# Designing an antibody against a Varibaculum DUF3107 protein

The target is a DUF3107 domain-containing protein from Varibaculum: MNISLGLKGVAKTLELEVAMDADQIKATLQAALDKPEELLSLTNKQGQQVLINPHLIAYCQISETQPQRVGFGIG

The starting antibody Fv, with heavy and light chains each numbered sequentially: VH: QVQLVQSGAEMKKPGASVKVSCKASGYTFTSDTIHWVRQAPGQGLEWMGWIFPKSGLTNYAQKFQDWVTMTRDTSINTAYMELRLRSDDTAVYYCARNNLLQHPERFYDWGQGTLVTVSS VL: DIQMTQSPSFLSASVGDRVTITCRASQGISIFLAWYQQKPGKAPKLLIYAANNLHRGVPSRFGGSGSGTEFTLTISSLQPEDFATYYCQQSYDSPITFGPGTKVEIK

Predicted structure:
Amino acid sequence: MNISLGLKGVAKTLELEVAMDADQIKATLQAALDKPEELLSLTNKQGQQVLINPHLIAYCQISETQPQRVGFGIG
Amino acid sequence: QVQLVQSGAEMKKPGASVKVSCKASGYTFTSDTIHWVRQAPGQGLEWMGWIFPKSGLTNYAQKFQDWVTMTRDTSINTAYMELRLRSDDTAVYYCARNNLLQHPERFYDWGQGTLVTVSS
Amino acid sequence: DIQMTQSPSFLSASVGDRVTITCRASQGISIFLAWYQQKPGKAPKLLIYAANNLHRGVPSRFGGSGSGTEFTLTISSLQPEDFATYYCQQSYDSPITFGPGTKVEIK
């Protein structure tokens, strides 16, 4: 799944491709809001760790990761 | 100290249901997921699904989707796994804790296991 | 579903030996791999997460490596308490799946 995190005071969204489905992402955000003094650790599909301050999370947009399907010879 | 204490062994017939309990202590029950994993005698481990106790949100492995129901009672810090039994469901059933704030998923703490025997 | 395989299925070793167990995934799983130890009649115990991170309280003789499709668990000097079955587990994609296990016995 792809997530776009909106952070308070930051104009650009944080873009992550994660090895989680939508239900897991929702549960993770609820847990982070319950423990806002603890860092949220997300690992993207490339294995890179991202640490997020839950106090700064404004919104999260969840979308499916779909490969661009282009036929051969399409520009 | 985190503990997950499961209910005792059960003997059932095919077509009956079993409800296994998992009582948690030593952490904030509502903030972490509980996973259910089973192990048939002499076999490996099979993941069944998880529950998030705060909301009651569940995620089941497709194999179990029509057979398992996971619930919880937050007033007594207890998760439940209920399974409609078939003859090949004899196994030890484990509950296991995962910390949602630390991805990727791994199971830090496990219950002692509950043997469910299905005999025809 | 992502199939996990382990090699060898069984090994016999002496105290002090270096032991290596291999886990393979049917597709790339990045670093989303954990290792568990299980003794008879006991629940599994987490050893390693995210391919190479030692879980708190696990002895330093245990080590993990790999990424993508091939992973190894190494015990640098086998101890009497290390005779157990070892499982790998992927968390890259649902459903979570485990390897079939590697049983380590004393020679």

Every structure and every effect on binding described here comes from computation, not experiment.

## Design 1

I'm worried heavy Leu101→Phe might wreck binding. Should I be?

Prediction: Yes, binding should worsen sharply. In CDR-H3, Leu101 nestles against target Ala31, Ala32, Lys35 and Glu38 and makes a backbone hydrogen bond with target Ser41. With phenylalanine, the complex cannot be modelled reliably, perhaps because the rigid ring is too bulky.

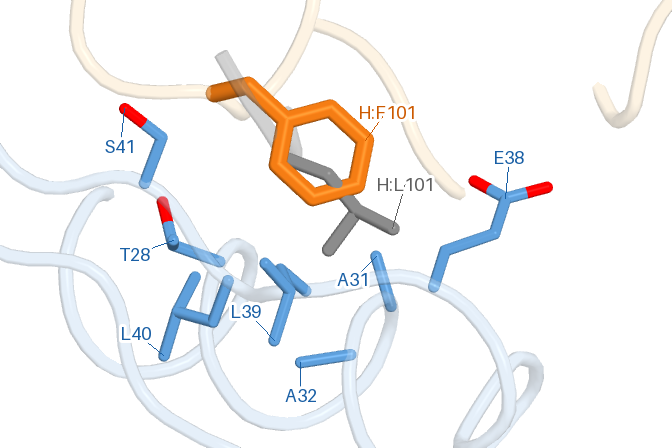
Heavy Leu101→Phe near target Ala31, Ala32, Glu38 and Ser41, with the old side chain gray, the new one orange and the target blue. The close-ups each come from a single predicted structure, whose polar contacts are dashed; the text follows the consensus of the predictions, so the two can differ.

## Design 2

If we introduce heavy Leu100→Val, should we expect the binder to improve?

Prediction: No, expect a steep decline. This CDR-H3 leucine lies against Ala27, Thr28 and Ala31 on the target helix, and the replacement yields no dependable binding geometry. Valine is shorter and branches nearer the backbone, so it may fit this surface poorly.

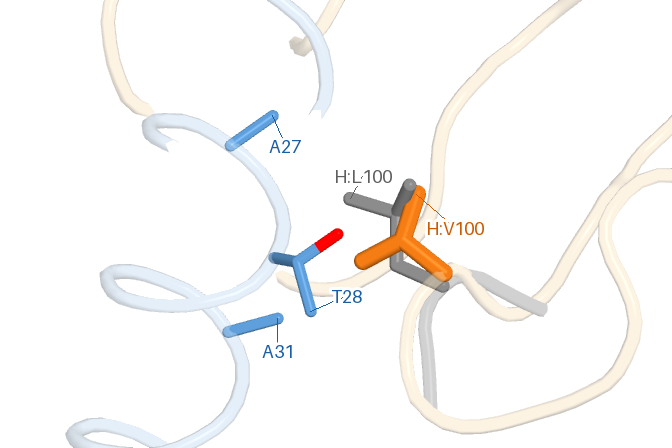
Heavy Leu100→Val beside target Ala27, Thr28 and Ala31.

## Design 3

Is light Phe32→Leu affinity-enhancing, affinity-reducing or affinity-neutral?

Prediction: Strongly affinity-reducing. The CDR-L1 ring covers target Ala19, Thr43, Asn44 and Lys45. With leucine, the antibody's placement becomes uncertain, suggesting that a smaller hydrophobic group cannot stand in for the broad, flat ring.

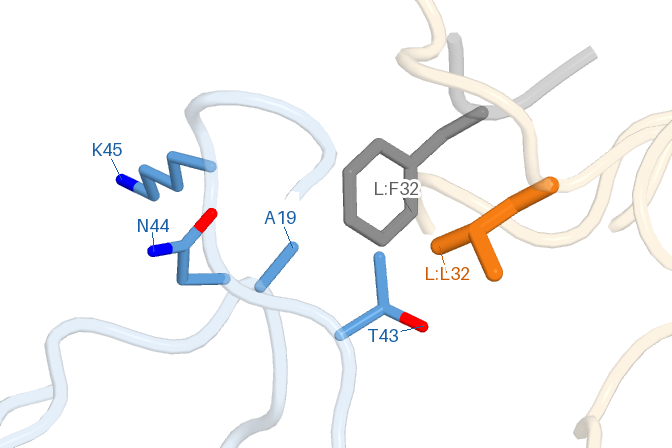
Light Phe32→Leu beside target Ala19, Thr43, Asn44 and Lys45.

## Design 4

Should I worry that heavy Asp32→Met might wreck binding?

Prediction: Yes, binding is expected to suffer badly. This CDR-H1 aspartate forms a salt bridge with target Lys35, which neutral methionine cannot do. No credible complex emerges, so it is unclear whether lost charge, added bulk or altered loop shape is responsible.

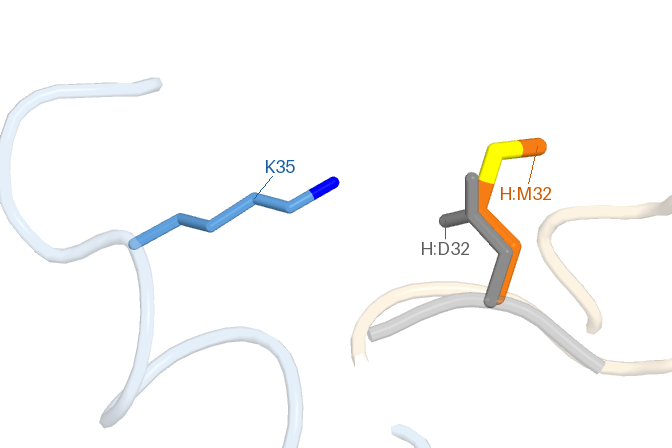
Heavy Asp32→Met near target Lys35, overlaid on the incumbent's pose.

## Design 5

Would heavy His103→Ser improve the binder?

Prediction: Yes, improvement is expected. In CDR-H3, histidine touches target Met20 and Thr43 and hydrogen-bonds to the backbone of Ala19 and Thr43. Serine gives up the Ala19 and Met20 contacts but keeps the hydrogen bonds to the target strand at Ser41 and Thr43.

Heavy Pro104 and light Ile31 now also reach target Thr43, so removing the ring may let the loops settle closer. This design becomes the incumbent.

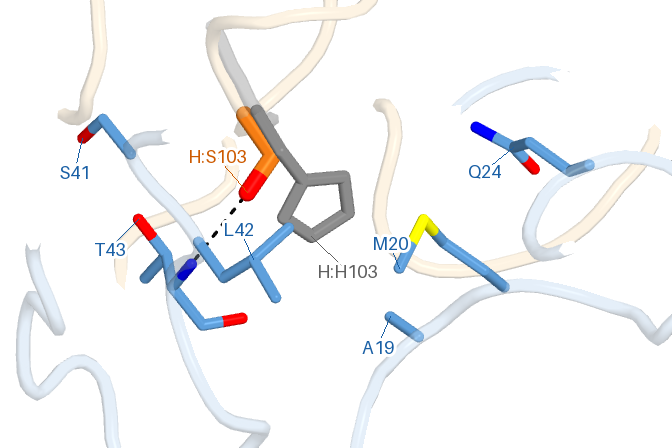
Heavy His103→Ser among target Ala19, Met20, Ser41 and Thr43.

## Design 6

How would you categorise the affinity effect of heavy Ser103→Gln?

Prediction: Affinity-neutral. Glutamine trades serine's side-chain hydrogen bond to target Thr43 for packing against Met20, Leu42 and Thr43, while its backbone still bonds to Ser41 and Thr43. A longer polar residue apparently fits too, provided it is flexible. The incumbent keeps serine.

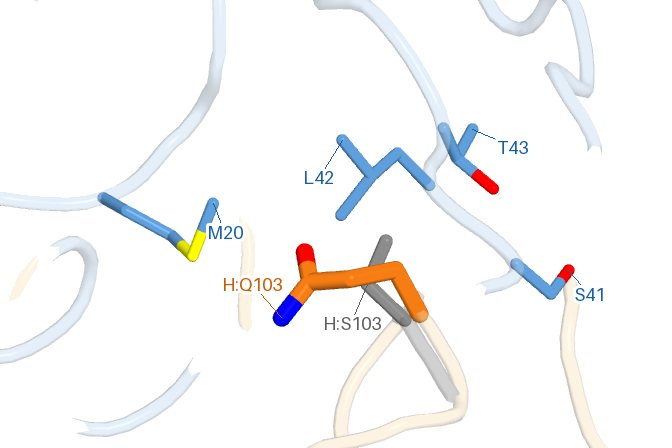
Heavy Ser103→Gln beside target Met20, Ser41, Leu42 and Thr43.

## Design 7

I'm worried heavy Leu101→Glu might damage binding. Should I be?

Prediction: Yes, binding should weaken. Glutamate retains leucine's contacts, reaches target Leu40 and forms a salt bridge with Lys35, but it also sits close to target Glu38. Repulsion there, plus the cost of burying charge beside alanines, probably outweighs the new bridge.

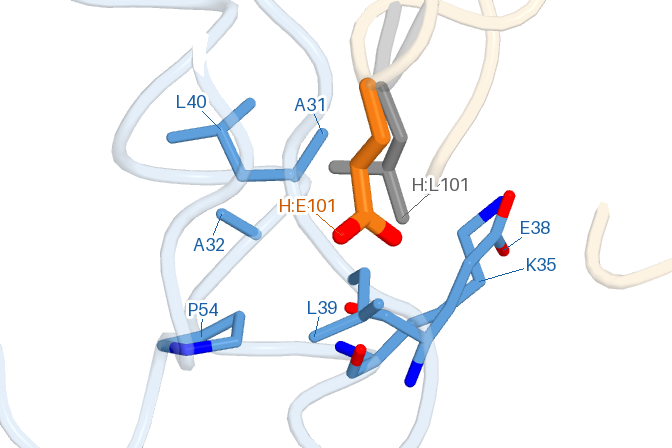
Heavy Leu101→Glu among target Ala31, Ala32, Lys35, Glu38 and Leu40.

## Design 8

Should we expect improvement from heavy Phe52→Ile / heavy Leu101→Ile / light Tyr92→Phe?

Prediction: No, expect a large decline. In CDR-H2, Ile52 keeps target Ala27 but loses Gln30. Ile101 exchanges target Lys35 for Leu40, while Phe92 in CDR-L3 still meets Lys45.

Heavy Leu100 gains a backbone hydrogen bond to target Thr28, but heavy Ser31 and Asp32 lose Lys35, and heavy Lys54 no longer rests against Asp34. The hold on that end of the helix seems to loosen, though no single replacement can be blamed.

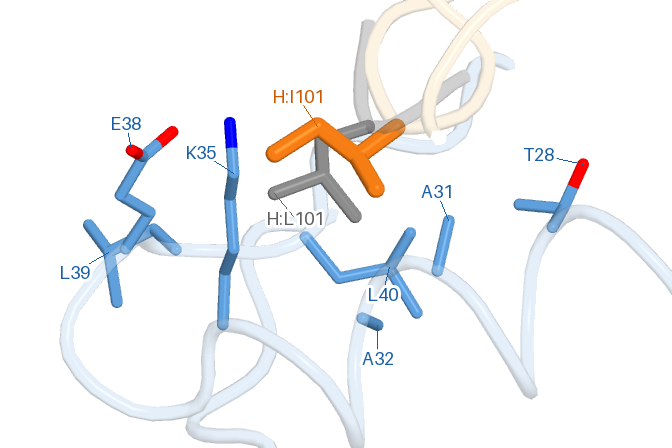
Heavy Leu101→Ile near target Ala31, Ala32, Lys35, Glu38 and Leu40.

## Design 9

Is heavy Lys54→Ile / heavy Pro104→Lys / light Phe32→Ser affinity-enhancing, affinity-reducing or affinity-neutral?

Prediction: Strongly affinity-reducing. These replacements remove a CDR-H2 salt bridge to target Asp34, the proline against Thr43, and the ring over Ala19, Thr43 and Asn44. The model finds no convincing arrangement. Design 3 makes losing the ring a plausible cause, but the effects cannot be separated.

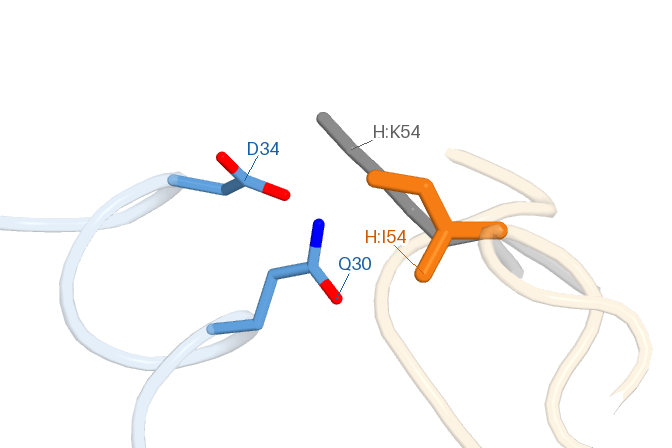
Heavy Lys54→Ile near target Gln30 and Asp34, overlaid on the incumbent's pose.

## Design 10

Should I worry about heavy Pro104→Arg / light Ile31→Leu / light Tyr92→Gly?

Prediction: Yes, binding should be much weaker. Arg104 only grazes target Thr43, where proline sat snugly. Leu31 loses target Thr43 and Gly47, and Gly92 has no side chain to reach Lys45. Heavy Ser103 gains target Leu42 but loses a hydrogen bond to Thr43, and light Phe32 loses Asn44. Together, the replacements appear to loosen the grip around this strand.

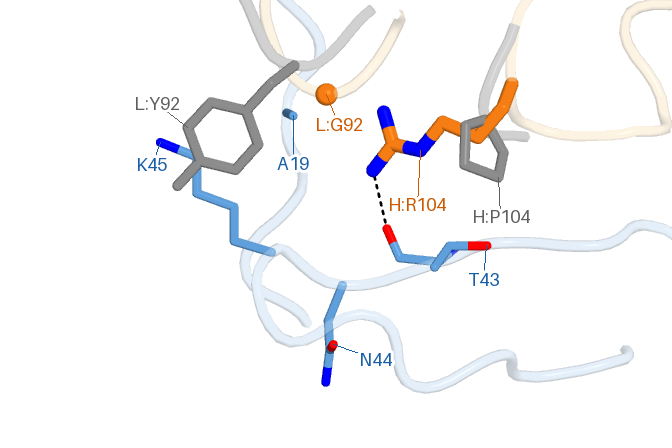
Heavy Pro104→Arg / light Tyr92→Gly near target Ala19, Thr43, Asn44 and Lys45.

## Design 11

If we introduce heavy Glu105→Leu, should the binder improve?

Prediction: Yes, we expect it to. This CDR-H3 glutamate hydrogen-bonds to target Gln24, which leucine merely brushes. Heavy Ser103 gains contact with target Leu42, while heavy Asp32 loses its salt bridge to Lys35, so that bridge appears dispensable.

The contacts do not readily explain the gain, though shedding a negative charge near an acidic target surface may help. This design becomes the incumbent.

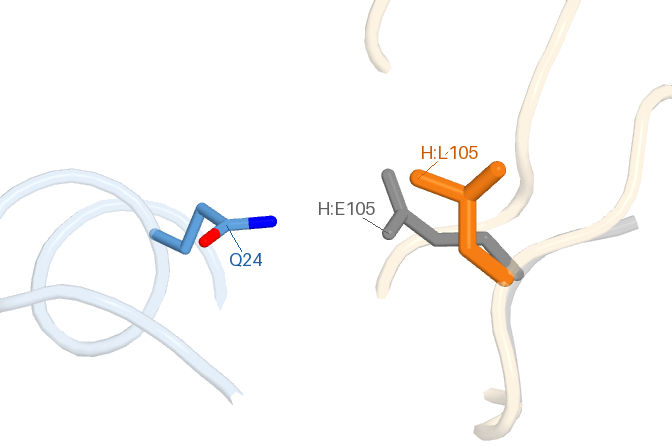
Heavy Glu105→Leu beside target Gln24.

## Design 12

How would you categorise heavy Ser31→Arg / heavy Ser103→Phe / light Phe32→Tyr?

Prediction: Strongly affinity-reducing. In CDR-H1, Arg31 keeps serine's contact with target Lys35 and adds a hydrogen bond to the Asp34 backbone. Phe103 reaches target Met20 and Thr28 but lacks serine's hydroxyl bond to Thr43. Tyr32 hydrogen-bonds to the backbone of target Thr43 and Asn44.

Heavy residues 99 to 101 gain contacts too, so lost contacts hardly account for the decline. All three side chains grow, and crowding is one possibility.

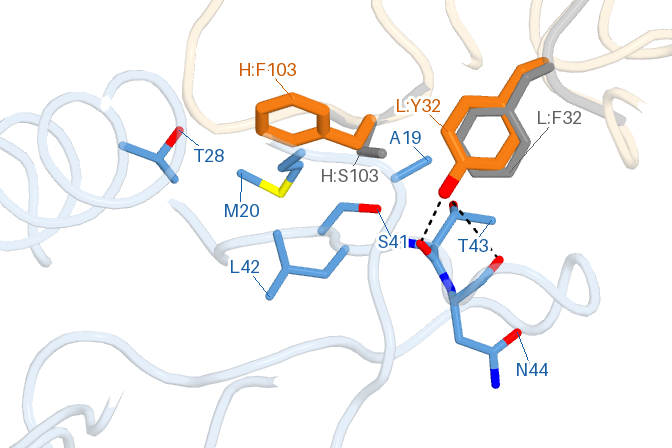
Heavy Ser103→Phe / light Phe32→Tyr among target Ala19, Met20, Thr28, Thr43 and Asn44.

## Design 13

I'm worried heavy Leu101→Tyr / light Phe32→Asp / light Ser91→Gly might wreck binding. Should I be?

Prediction: Yes, a severe loss is expected. Tyrosine brings a ring to leucine's site by target Ala31 and Ala32, and aspartate swaps the ring over Thr43 for a charge. Ser91, in CDR-L3, only skims target Ala19. No trustworthy complex results, echoing designs 1 and 3 without isolating a cause.

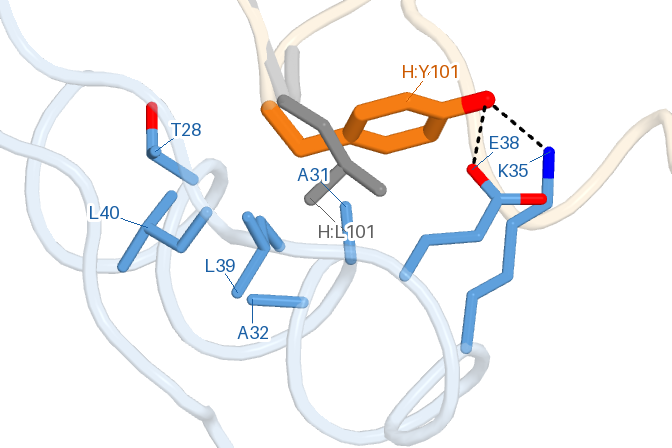
Heavy Leu101→Tyr near target Ala31, Ala32, Lys35 and Glu38.

## Design 14

Would light Tyr92→Phe alone improve the binder?

Prediction: No, expect no meaningful change. The ring stays against target Lys45 and now also touches Ala19. The hydroxyl seems unnecessary, which points to the heavy-chain replacements as the likelier trouble in design 8. The incumbent keeps tyrosine.

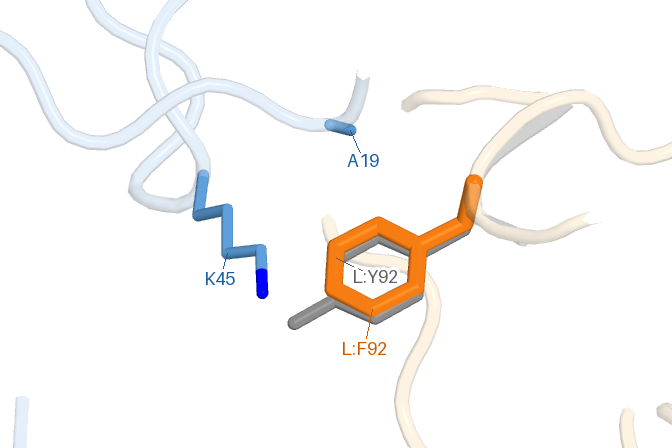
Light Tyr92→Phe beside target Ala19 and Lys45.

## Design 15

Is heavy Ser55→Thr / heavy Asn59→Arg / heavy Tyr108→Leu affinity-enhancing, affinity-reducing or affinity-neutral?

Prediction: Affinity-enhancing. In CDR-H2, Asn59 hydrogen-bonds to target Asp21, whereas the longer, positive arginine forms salt bridges with Asp21 and Asp23. Positions 55 (CDR-H2) and 108 (CDR-H3) make no lasting target contact before or after. Heavy Ser103 shifts from backbone to side-chain hydrogen bonding with target Ser41 and Thr43, and light Ile31 loses Thr43.

Arginine is the most obvious explanation, but it is not tested alone. All three replacements enter the incumbent.

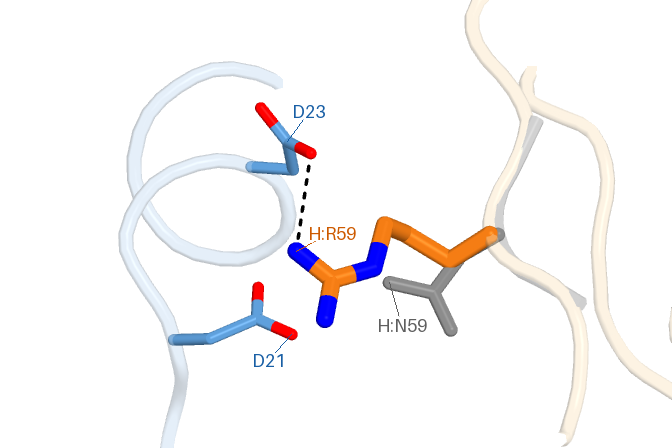
Heavy Asn59→Arg beside target Asp21 and Asp23.

## Design 16

Should I worry that heavy Leu100→Ile might damage binding?

Prediction: Yes, binding should worsen. Isoleucine keeps target Ala27 and Thr28 but loses Ala31. Heavy Asn99 and Leu101 gain target Glu38 and Leu40, respectively, while heavy Ser103 returns to backbone pairing with Ser41 and loses some side-chain hydrogen bonds. As with valine, branching near the backbone seems ill-suited to this position. The incumbent stands.

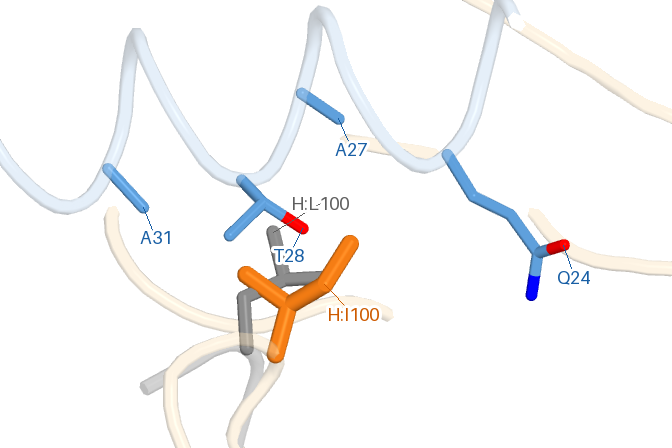
Heavy Leu100→Ile beside target Ala27, Thr28 and Ala31.

## What the predictions favor

The best is design 15, which carries heavy Ser55→Thr / Asn59→Arg / His103→Ser / Glu105→Leu / Tyr108→Leu and an unchanged light chain. Its interface is modelled with confidence, and it is predicted to bind far better than the starting antibody.

Its sequence is: VH: QVQLVQSGAEMKKPGASVKVSCKASGYTFTSDTIHWVRQAPGQGLEWMGWIFPKTGLTRYAQKFQDWVTMTRDTSINTAYMELRLRSDDTAVYYCARNNLLQSPLRFLDWGQGTLVTVSS VL: DIQMTQSPSFLSASVGDRVTITCRASQGISIFLAWYQQKPGKAPKLLIYAANNLHRGVPSRFGGSGSGTEFTLTISSLQPEDFATYYCQQSYDSPITFGPGTKVEIK

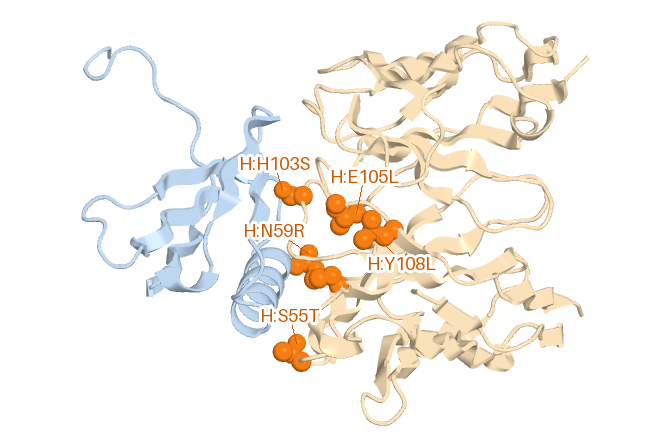
The whole final complex, with the target pale blue, the binder pale orange and side chains that differ from the start as orange spheres.

The predictions favor leucines at heavy 100 and 101 against the target's alanine-rich helix, and phenylalanine at light 32 over target Ala19 and Thr43 to Lys45. Along the target strand at Ser41 to Thr43, serine or glutamine at heavy 103 is preferred to histidine. Either tyrosine or phenylalanine at light 92 suits target Lys45.

In the best design, heavy Trp50 and Phe52 also cover the helix, while heavy Arg59 and Lys54 meet the target's aspartates with positive charge, though none of these is tested singly. Leucine is favored over glutamate at heavy 105, even at the cost of a hydrogen bond.

The predictions argue against valine or isoleucine at heavy 100, a ring or negative charge at heavy 101, methionine at heavy 32, and removing the ring at light 32. Extra contacts alone are a poor guide, as this target seems to reward close fit and compatible charge.